The target is subunit 11 of the Mediator of RNA polymerase II transcription, from Plasmodiidae. The site is a helical surface that mixes hydrophobic and charged side chains, and the binder is a nanobody that meets it with three loops, CDR1, CDR2 and CDR3. All structures and effects on binding described here are computed estimates, with no experimental test behind them.

Target sequence: MSDNSVSSIKRFKEITKMIETTLSQNNRVKNIMTSELYLKKKCEASLETIEHTTNQQQCYKKVSKIFIKKSKDELKNEMNDEIAQYDKHYPYLEEIRKKLVDKLANLKEQYVQAYDSIEKEANNNS

Starting nanobody: EVQLVESGGGLVQPGGSLRLSCAASGFTFDRNHAIGWVRRAPGKGEELVAYIFPALDYTDYADSVKGRFTISADISKNTAYLQMNSLRVEDTAVYYCAKLVSISSGIAEHWGQGTLVTVSS

Predicted starting complex, target first:
């Protein structure tokens, strides 16, 4: 086995591993985004429930197995603050996802070039 | 209250190596936000040199340092690192560690005082 053939195969395996890693990272960022959206929607549902509560009714927040008394305004502020945090974080996660997509595109180009080089080398030696 | 403290800078000859450290106090590194190294050379603007997104173990580098610098993080020690190899005179700058709030714009918060790296023969 020639040194060129071993080097080409090693580079091909390295690019393939980098693609697998980048795909895994892309899947994980999508999972983070999905999880945060779910939490945002829970906050939005809680706000809707709070809006239908009269100001004279006492509101309680369940924390584990304990209920904590909170005013309607305190709950609304907490829910709105959490929604704002999720909305601020979403464009940031989109930036990371775009970087991963761009990296995958570049690695796919390298993959094709590495594969073509191996195939041409094999054809020339046949 | 919230501080990032950089260390590890110094004077080094071209081709040398340095390892910068960034320790956070008053807060814990957020696994879902990137920690970055930004450098500022005299008469030049700020350059985002490298960043790591800990939840993904995703790293990226400026073209000017790619292949020479390596960023890492130890979340358990609330610390980030920048290993700088094959240093060049143009790497001379004050290096700052920061939490990034925008990757594309390079917007950061929780800046430290910086650590000076001088590469000179």
């Amino acid at each position: 086995m020639s040194d060129n053939s071993v080097s080409s195969i090693k580079r091909f395996k390295e690019i393939t591993k980098m693609i697998e890693t980048t795909l895994s990272q892309n899947n994980r960022v999508k999972n983070i985004m999905t999880s945060e959206l779910y939490l945002k929607k829970k906050c939005e549902a809680s706000l809707e429930t709070i809006e239908h509560t009269t100001n004279q009714q006492q509101c309680y927040k369940k924390v584990s197995k304990i209920f904590i008394k909170k005013s309607k305004d305190e709950l609304k502020n907490e829910m709105n603050d959490e929604i704002a945090q999720y909305d601020k974080h979403y464009p940031y996660l989109e930036e990371i996802r775009k970087k991963l997509v761009d990296k995958l595109a570049n690695l796919k180009e390298q993959y094709v070039q590495a594969y073509d080089s191996i195939e041409k080398e094999a054809n020339n030696n046949s | 209250e919230v501080q990032l403290v950089e260390s590890g800078g110094g004077l080094v000859q071209p081709g040398g190596s340095l390892r910068l450290s960034c320790a956070a106090s008053g807060f814990t590194f957020d696994r879902n936000h990137a920690i970055g190294w930004v450098r500022r050379a005299p008469g030049k603007g700020e350059e985002l040199v490298a960043y790591i997104f800990p939840a993904l173990d995703y790293t990226d580098y400026a073209d000017s340092v790619k292949g020479r610098f390596t960023i890492s993080a130890d979340i358990s020690k609330n610390t980030a690192y920048l290993q700088m190899n094959s240093l060049r005179v143009e790497d001379t700058a004050v290096y700052y560690c920061a939490k990034l709030v925008s990757i594309s714009s390079g917007i950061a918060e929780h800046w430290g005082q910086g650590t000076l790296v001088t590469v000179s023969s």

Numbering runs sequentially along each chain, without an antibody scheme. In the starting model, CDR1 lies against target H89 and Y92. CDR2 spans two stretches of the target, touching Q25, R28 and V29 in one and Y92, L93, I96 and L100 in the other. CDR3 rests on target Y92, I96 and K99 and hydrogen bonds to E95. Every mutation is in the nanobody, and each mutant is built on and compared with the best design so far.

The first mutant combines Y51R, A55V, L56W and S104R. Binder Y51 only grazes target I96 and K99, while A55 and L56 make backbone hydrogen bonds with target R28. L56 also contacts target Q25 and V29, and S104 hydrogen bonds to target E95. The mutant ranks far lower, and it cannot be placed reliably on the target. All four side chains grow, so crowding is plausible, but no single mutation can be blamed.

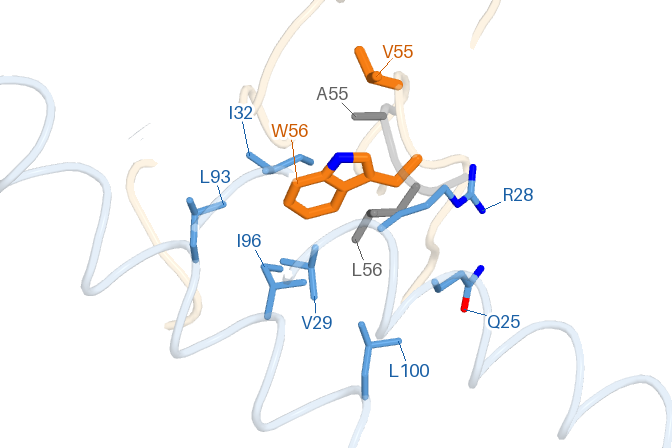
L56W and A55V are laid onto the earlier pose, with old side chains in gray, new ones in orange, and target residues including Q25, R28 and V29 in blue. These views use one predicted model apiece and draw its polar contacts as dashes; only those that persist from model to model count as bonds in the text.

S102K replaces a CDR3 serine that hydrogen bonds to target E95. The predicted loss is large, and the model no longer settles on a binding mode. Lysine near glutamate suggests a salt bridge, but opposite charges also need suitable geometry, which may be missing here.

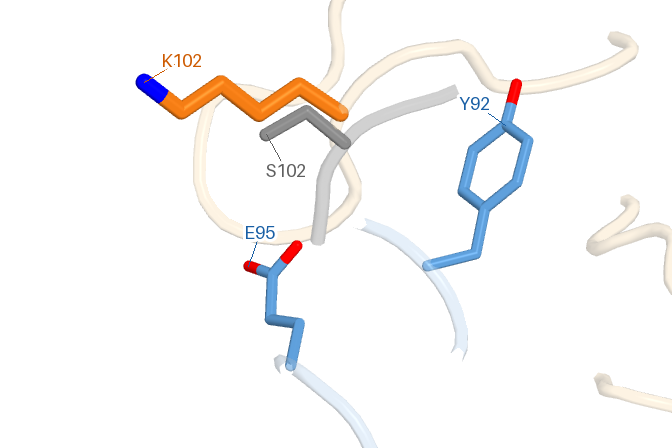
S102K is shown beside target Y92 and E95.

N32Y, F53A, L56T and Y58W come together. Binder N32 has a backbone hydrogen bond with target H89, and F53 covers target Y92, L93 and I96. L56 leans on target R28 and V29, and Y58 on target Q25 and L100. This set is predicted to be severely damaging and gives no dependable pose. Cutting F53 down to alanine probably leaves hydrophobic surface uncovered, though the other mutations may matter as much.

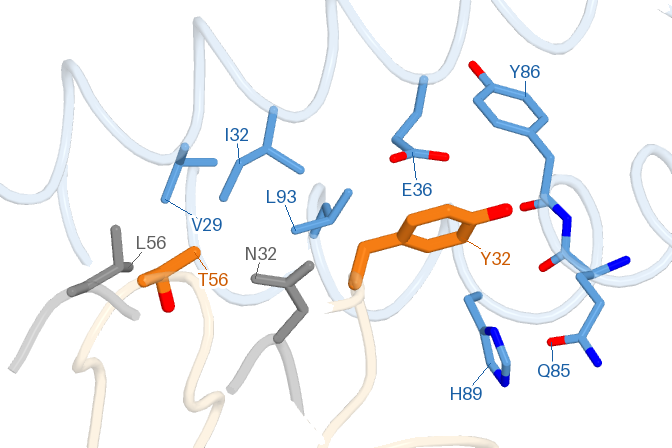
N32Y and L56T appear with target V29, I32, E36 and H89.

Another mutant carries N32I, A34Y, F53L and L56I. Binder N32 and A34 form backbone hydrogen bonds with target H89 and Y92, respectively, while F53 sits on the patch around target L93 and L56 against target R28 and V29. The mutant ranks lower, and its placement is uncertain. Tyrosine may be too large for the space alanine occupied, but its effect is not isolated.

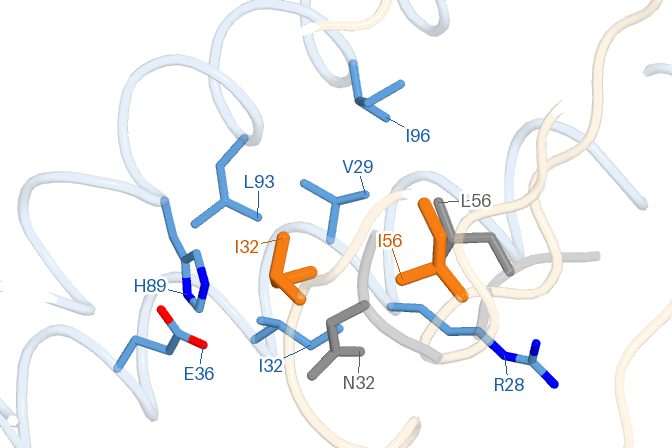
L56I and N32I are drawn near target R28, V29, I32 and H89.

D57Y alters a CDR2 aspartate that makes a backbone hydrogen bond with target Q25. It is predicted to impair binding greatly, and no trustworthy pose emerges. A backbone bond could in principle survive the swap, so the contacts do not explain this result.

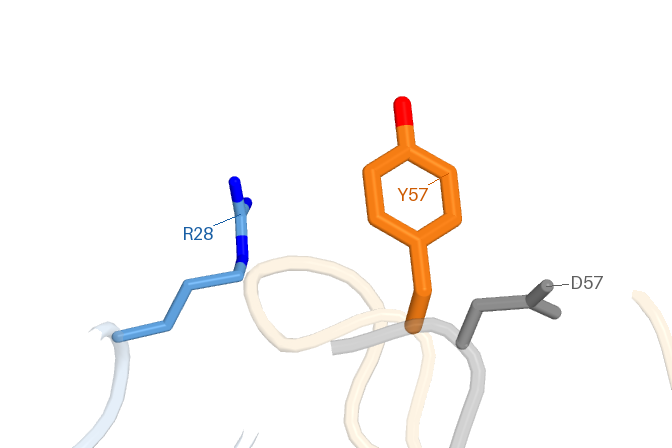
D57Y is shown next to target R28.

I103D changes a CDR3 residue that nestles against target Y92, I96 and K99 and has a backbone hydrogen bond with E95. The result is a large predicted loss, with no well-defined complex. Aspartate probably fails to replace the hydrophobic contact, and its charge is costly to remove from water.

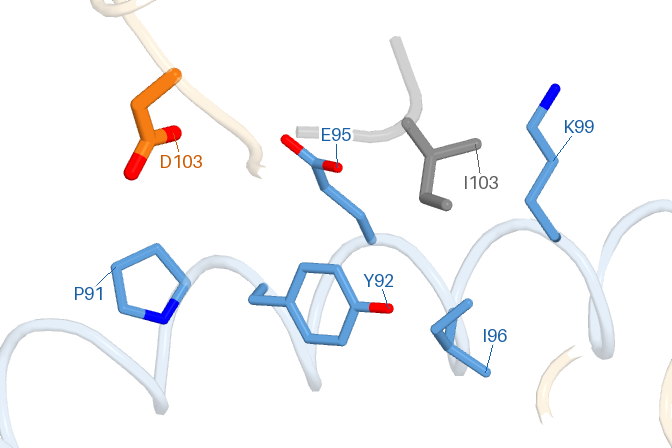
I103D is overlaid on the earlier pose among target Y92, E95, I96 and K99.

L56I is now made alone. The leucine lies against target R28 and V29, with backbone hydrogen bonds to Q25 and R28. This mutation is predicted to be advantageous and is carried forward. Isoleucine packs against target Q25 as well as R28 and V29 and keeps the backbone bond to R28, while binder D57 gains a salt bridge to that arginine. Branching closer to the backbone may fit this surface better. The earlier loss that included L56I therefore probably arose from its companions.

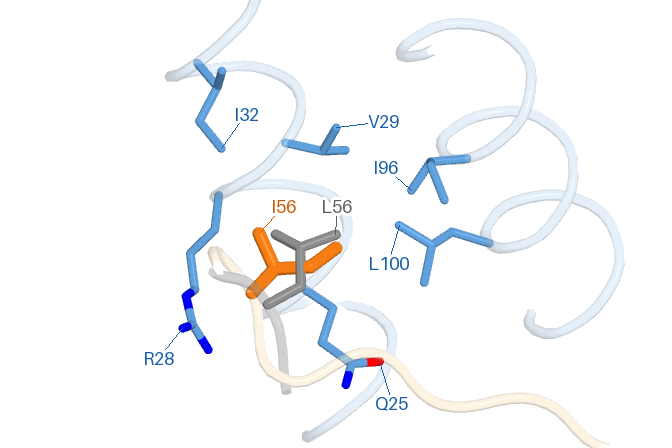
L56I is seen against target Q25, R28 and V29.

The next mutant has D30S, F53L, V101I and S105N. Binder D30 and S105 have no stable target contact, V101 brushes target Y92, and F53 presses on target Y92, L93 and I96. It ranks far below the best design so far and lacks a reliable pose. F53L is the natural suspect because it alters the most engaged residue, although that remains an inference.

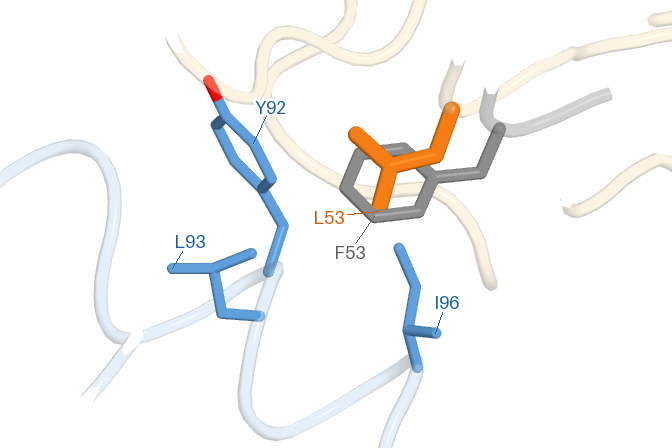
F53L is shown with target Y92, L93 and I96.

A34V, F53M, S102R and E109D span all three loops. Binder A34 has its backbone bond to target Y92, F53 covers the adjoining hydrophobic patch, S102 bonds to target E95, and E109 has no steady partner. The combination is predicted to improve binding, and all four mutations are kept.

V34 now packs against target Y92, M53 against target L93 and I96, and R102 against target P91, while D109 forms a salt bridge with target K88. Binder N32 trades its bond to target H89 for contacts with target I32, E36 and Y92, and binder H33 leaves target H89 and Y92. Flexible methionine may permit this rearrangement, but the credit belongs to the group. Notice that the arginine makes a packing contact, with no salt bridge to target E95.

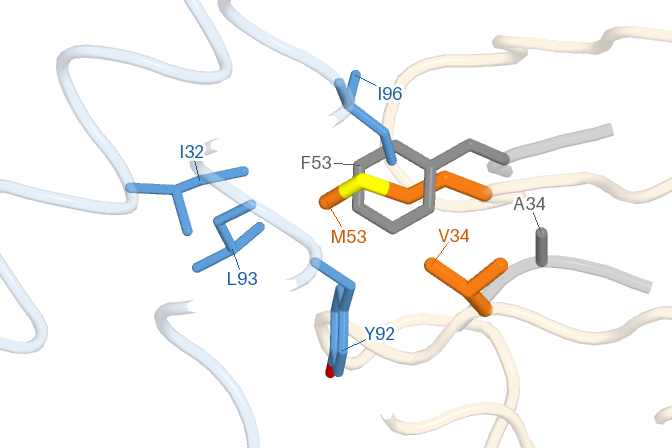
F53M and A34V appear with target I32, Y92, L93 and I96.

I56N replaces the isoleucine that, in the current model, rests on target R28 and has a backbone hydrogen bond with Q25. The mutant ranks much lower and has no convincing pose. Asparagine is similar in size but polar, which suggests that this position needs a nonpolar side chain.

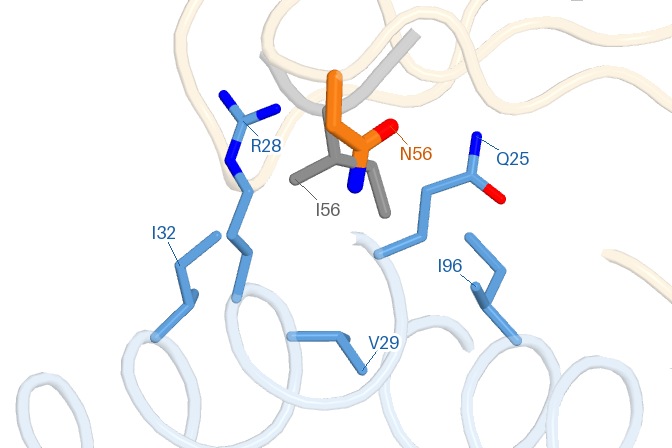
I56N is superimposed on the earlier pose near target Q25, R28 and V29.

N32H, Y58N, R102K and S104E are made together. Binder N32 touches target I32, E36 and Y92, and Y58 now lies on target I96, K99 and L100. R102 meets target P91, and S104 hydrogen bonds to target E95. The set is predicted to be strongly damaging. H32 finds target H89, Y92 and L93, but N58 and K102 hardly reach the target, and E104 puts a negative charge beside target E95. Binder R31 gains a salt bridge to target E36, while binder D60 loses one to target K99. Lost packing and charge repulsion probably outweigh the new contacts.

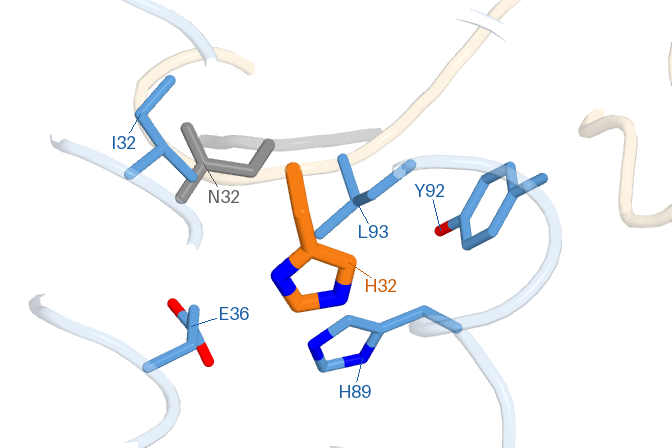
N32H is drawn among target I32, E36, H89, Y92 and L93.

L100F changes the binder's own L100, a CDR3 residue that only skims target Y92. A large predicted loss follows. Phenylalanine makes no firmer contact, binder I103 stops packing on target E95, and the bridge from binder D60 to target K99 disappears. The ring may disturb the loop's shape and so act indirectly.

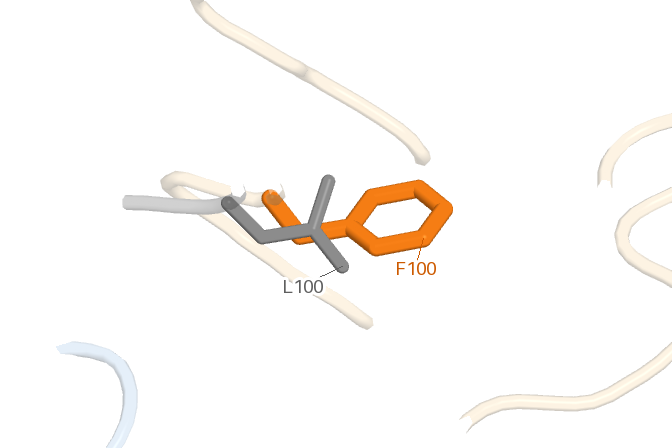
Binder L100F is shown with no target residue close enough to draw.

N32V replaces the asparagine that packs on target I32, hydrogen bonds to E36 and has a backbone bond to Y92. The mutant ranks higher and becomes the best design so far. Valine keeps the backbone bond and fits against target I32, E36, H89 and L93, so compact nonpolar packing seems worth more here than the lost hydrogen bond. The bridge from binder D60 to target K99 vanishes here too, making it an unlikely sole cause of the two preceding losses.

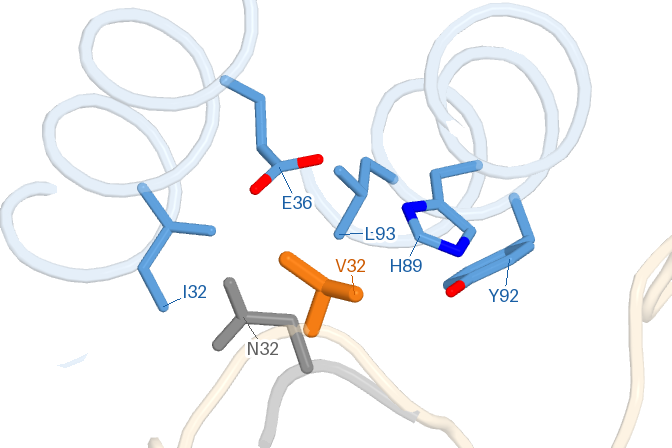
N32V is shown among target I32, E36, H89, Y92 and L93.

I56V shortens the residue that contacts target R28 and has a backbone bond to Q25. It is predicted to be tolerated, without a gain, so isoleucine stays. Valine lacks that bond but packs on target R28 and V29, consistent with a preference for nonpolar side chains that branch near the backbone.

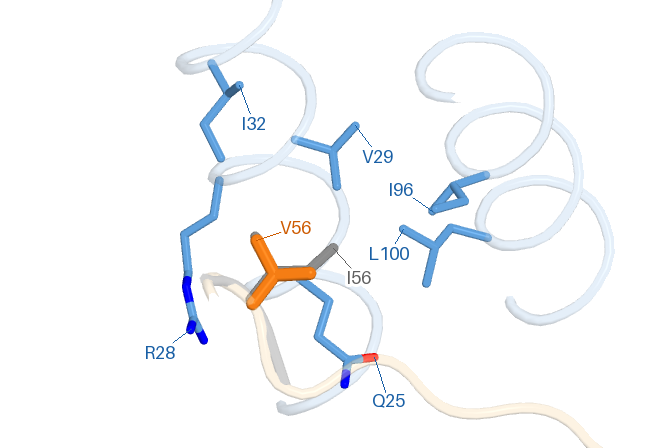
I56V appears beside target Q25, R28 and V29.

R31S replaces a CDR1 arginine that now forms a salt bridge with target E36. The ranking is essentially unchanged, and arginine is retained. Serine makes no lasting contact, so the bridge seems to add little, as is common when water competes for both charges.

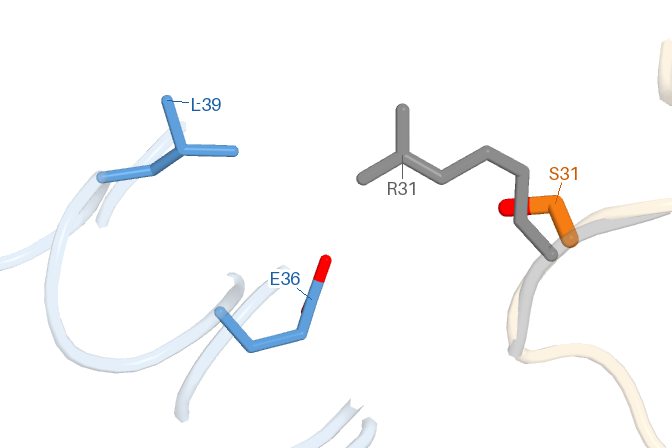
R31S is drawn with target E36 and L39.

V32N, M53F, I56L and R102S restore four starting residues. Binder V32 sits among target I32, E36, H89 and L93, and M53 now reaches target V29, I32, L93 and I96. I56 contacts target Q25 and R28, and R102 target P91. The reversal is predicted to impair binding sharply. N32 and S102 regain hydrogen bonds to target E36 and E95, respectively, and L56 packs on target R28, V29 and I32. However, F53 reaches only target L93 and I96, and binder I103 loses its packing on target Y92. The recovered polar bonds apparently cannot offset a poorer fit on the hydrophobic patch.

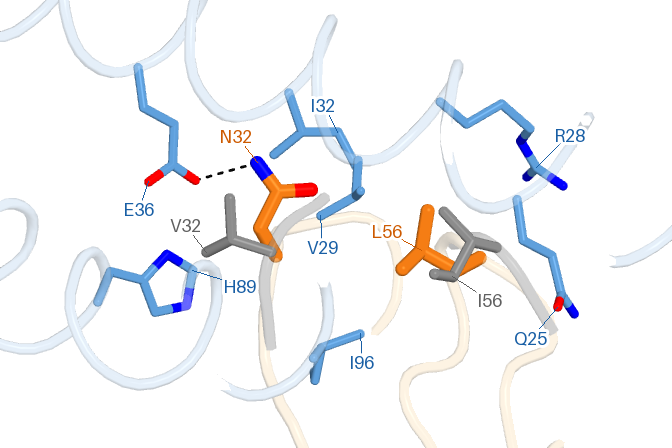
V32N and I56L are shown with target R28, V29, I32, E36 and H89.

D57Q removes the charge from a residue whose present contact is a backbone hydrogen bond with target Q25. The predicted effect is neutral, and aspartate remains. Glutamine makes the same bond, suggesting that the charge is dispensable and that the earlier loss with tyrosine may reflect its bulk.

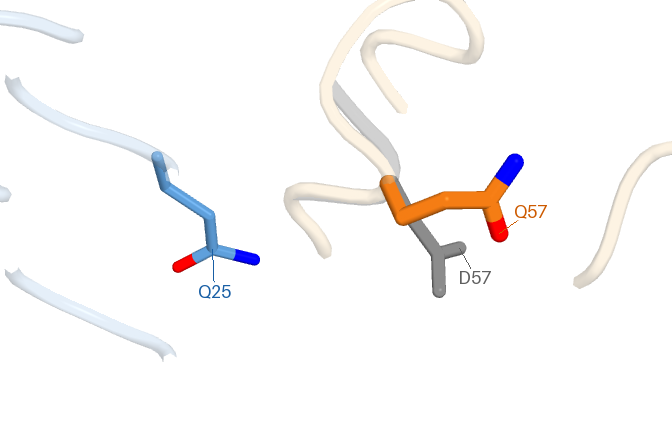
D57Q is seen next to target Q25.

R31H, M53W, Y58Q and V101F form the next mutant. Binder R31 pairs with target E36, M53 lies across target V29, I32, L93 and I96, Y58 covers target I96 and L100, and V101 touches target K88. It ranks far lower, and its position on the target is unresolved. The larger rings may crowd the interface while glutamine gives up aromatic packing, but these effects cannot be separated.

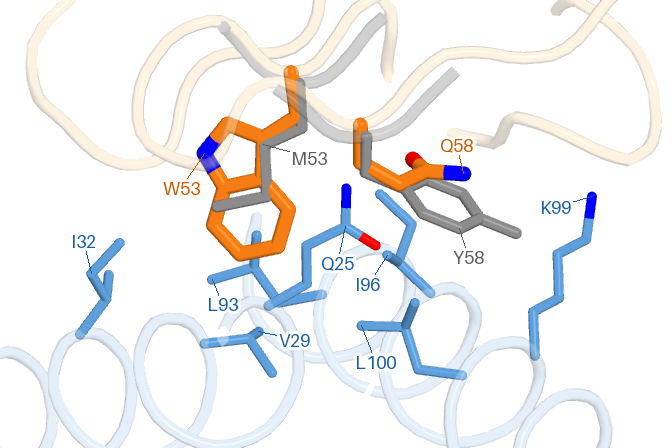
M53W and Y58Q appear with target V29, I32, L93, I96 and L100.

The best design overall is the one reached with N32V, which also carries A34V, F53M, L56I, S102R and E109D. It ranks far higher than the start, and its interface is modeled with confidence.

Final nanobody: EVQLVESGGGLVQPGGSLRLSCAASGFTFDRVHVIGWVRRAPGKGEELVAYIMPAIDYTDYADSVKGRFTISADISKNTAYLQMNSLRVEDTAVYYCAKLVRISSGIADHWGQGTLVTVSS

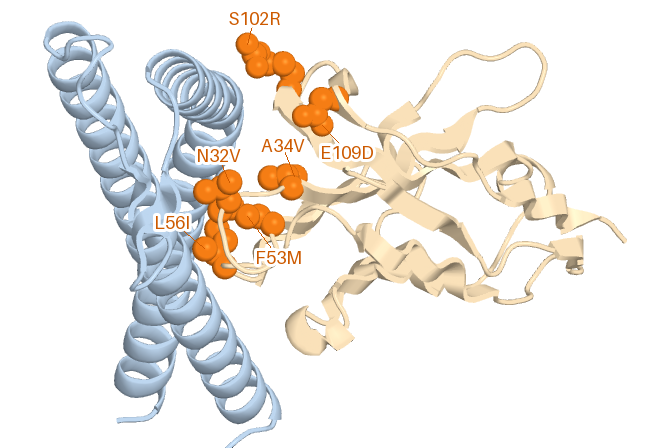
The whole final complex has the target in pale blue and the binder in pale orange, with side chains that differ from the start as orange spheres.

The predictions favor a binder that covers target V29, I32, Y92, L93 and I96 with nonpolar side chains of moderate size. On the nanobody, single mutations support valine at 32, isoleucine or valine at 56, and isoleucine over aspartate at 103. Binder V34, M53, R102 and D109 are supported as a group, with the last two reaching target P91 and K88. Binder Y58 adds aromatic packing on target I96 and L100, though it is never changed alone. Backbone hydrogen bonds link binder positions 55 to 57 with target Q25 and R28, and binder I103 and S104 with target E95, whereas the charges at binder 31 and 57 appear optional.

The predictions disfavor asparagine at binder position 56, aspartate at 103, aromatic rings at 57 or 100, and lysine at 102. Less certainly, since the evidence comes from combined mutations, they also argue against an acid at 104 facing target E95, a smaller polar residue at 58, and a very small or very bulky side chain at 53.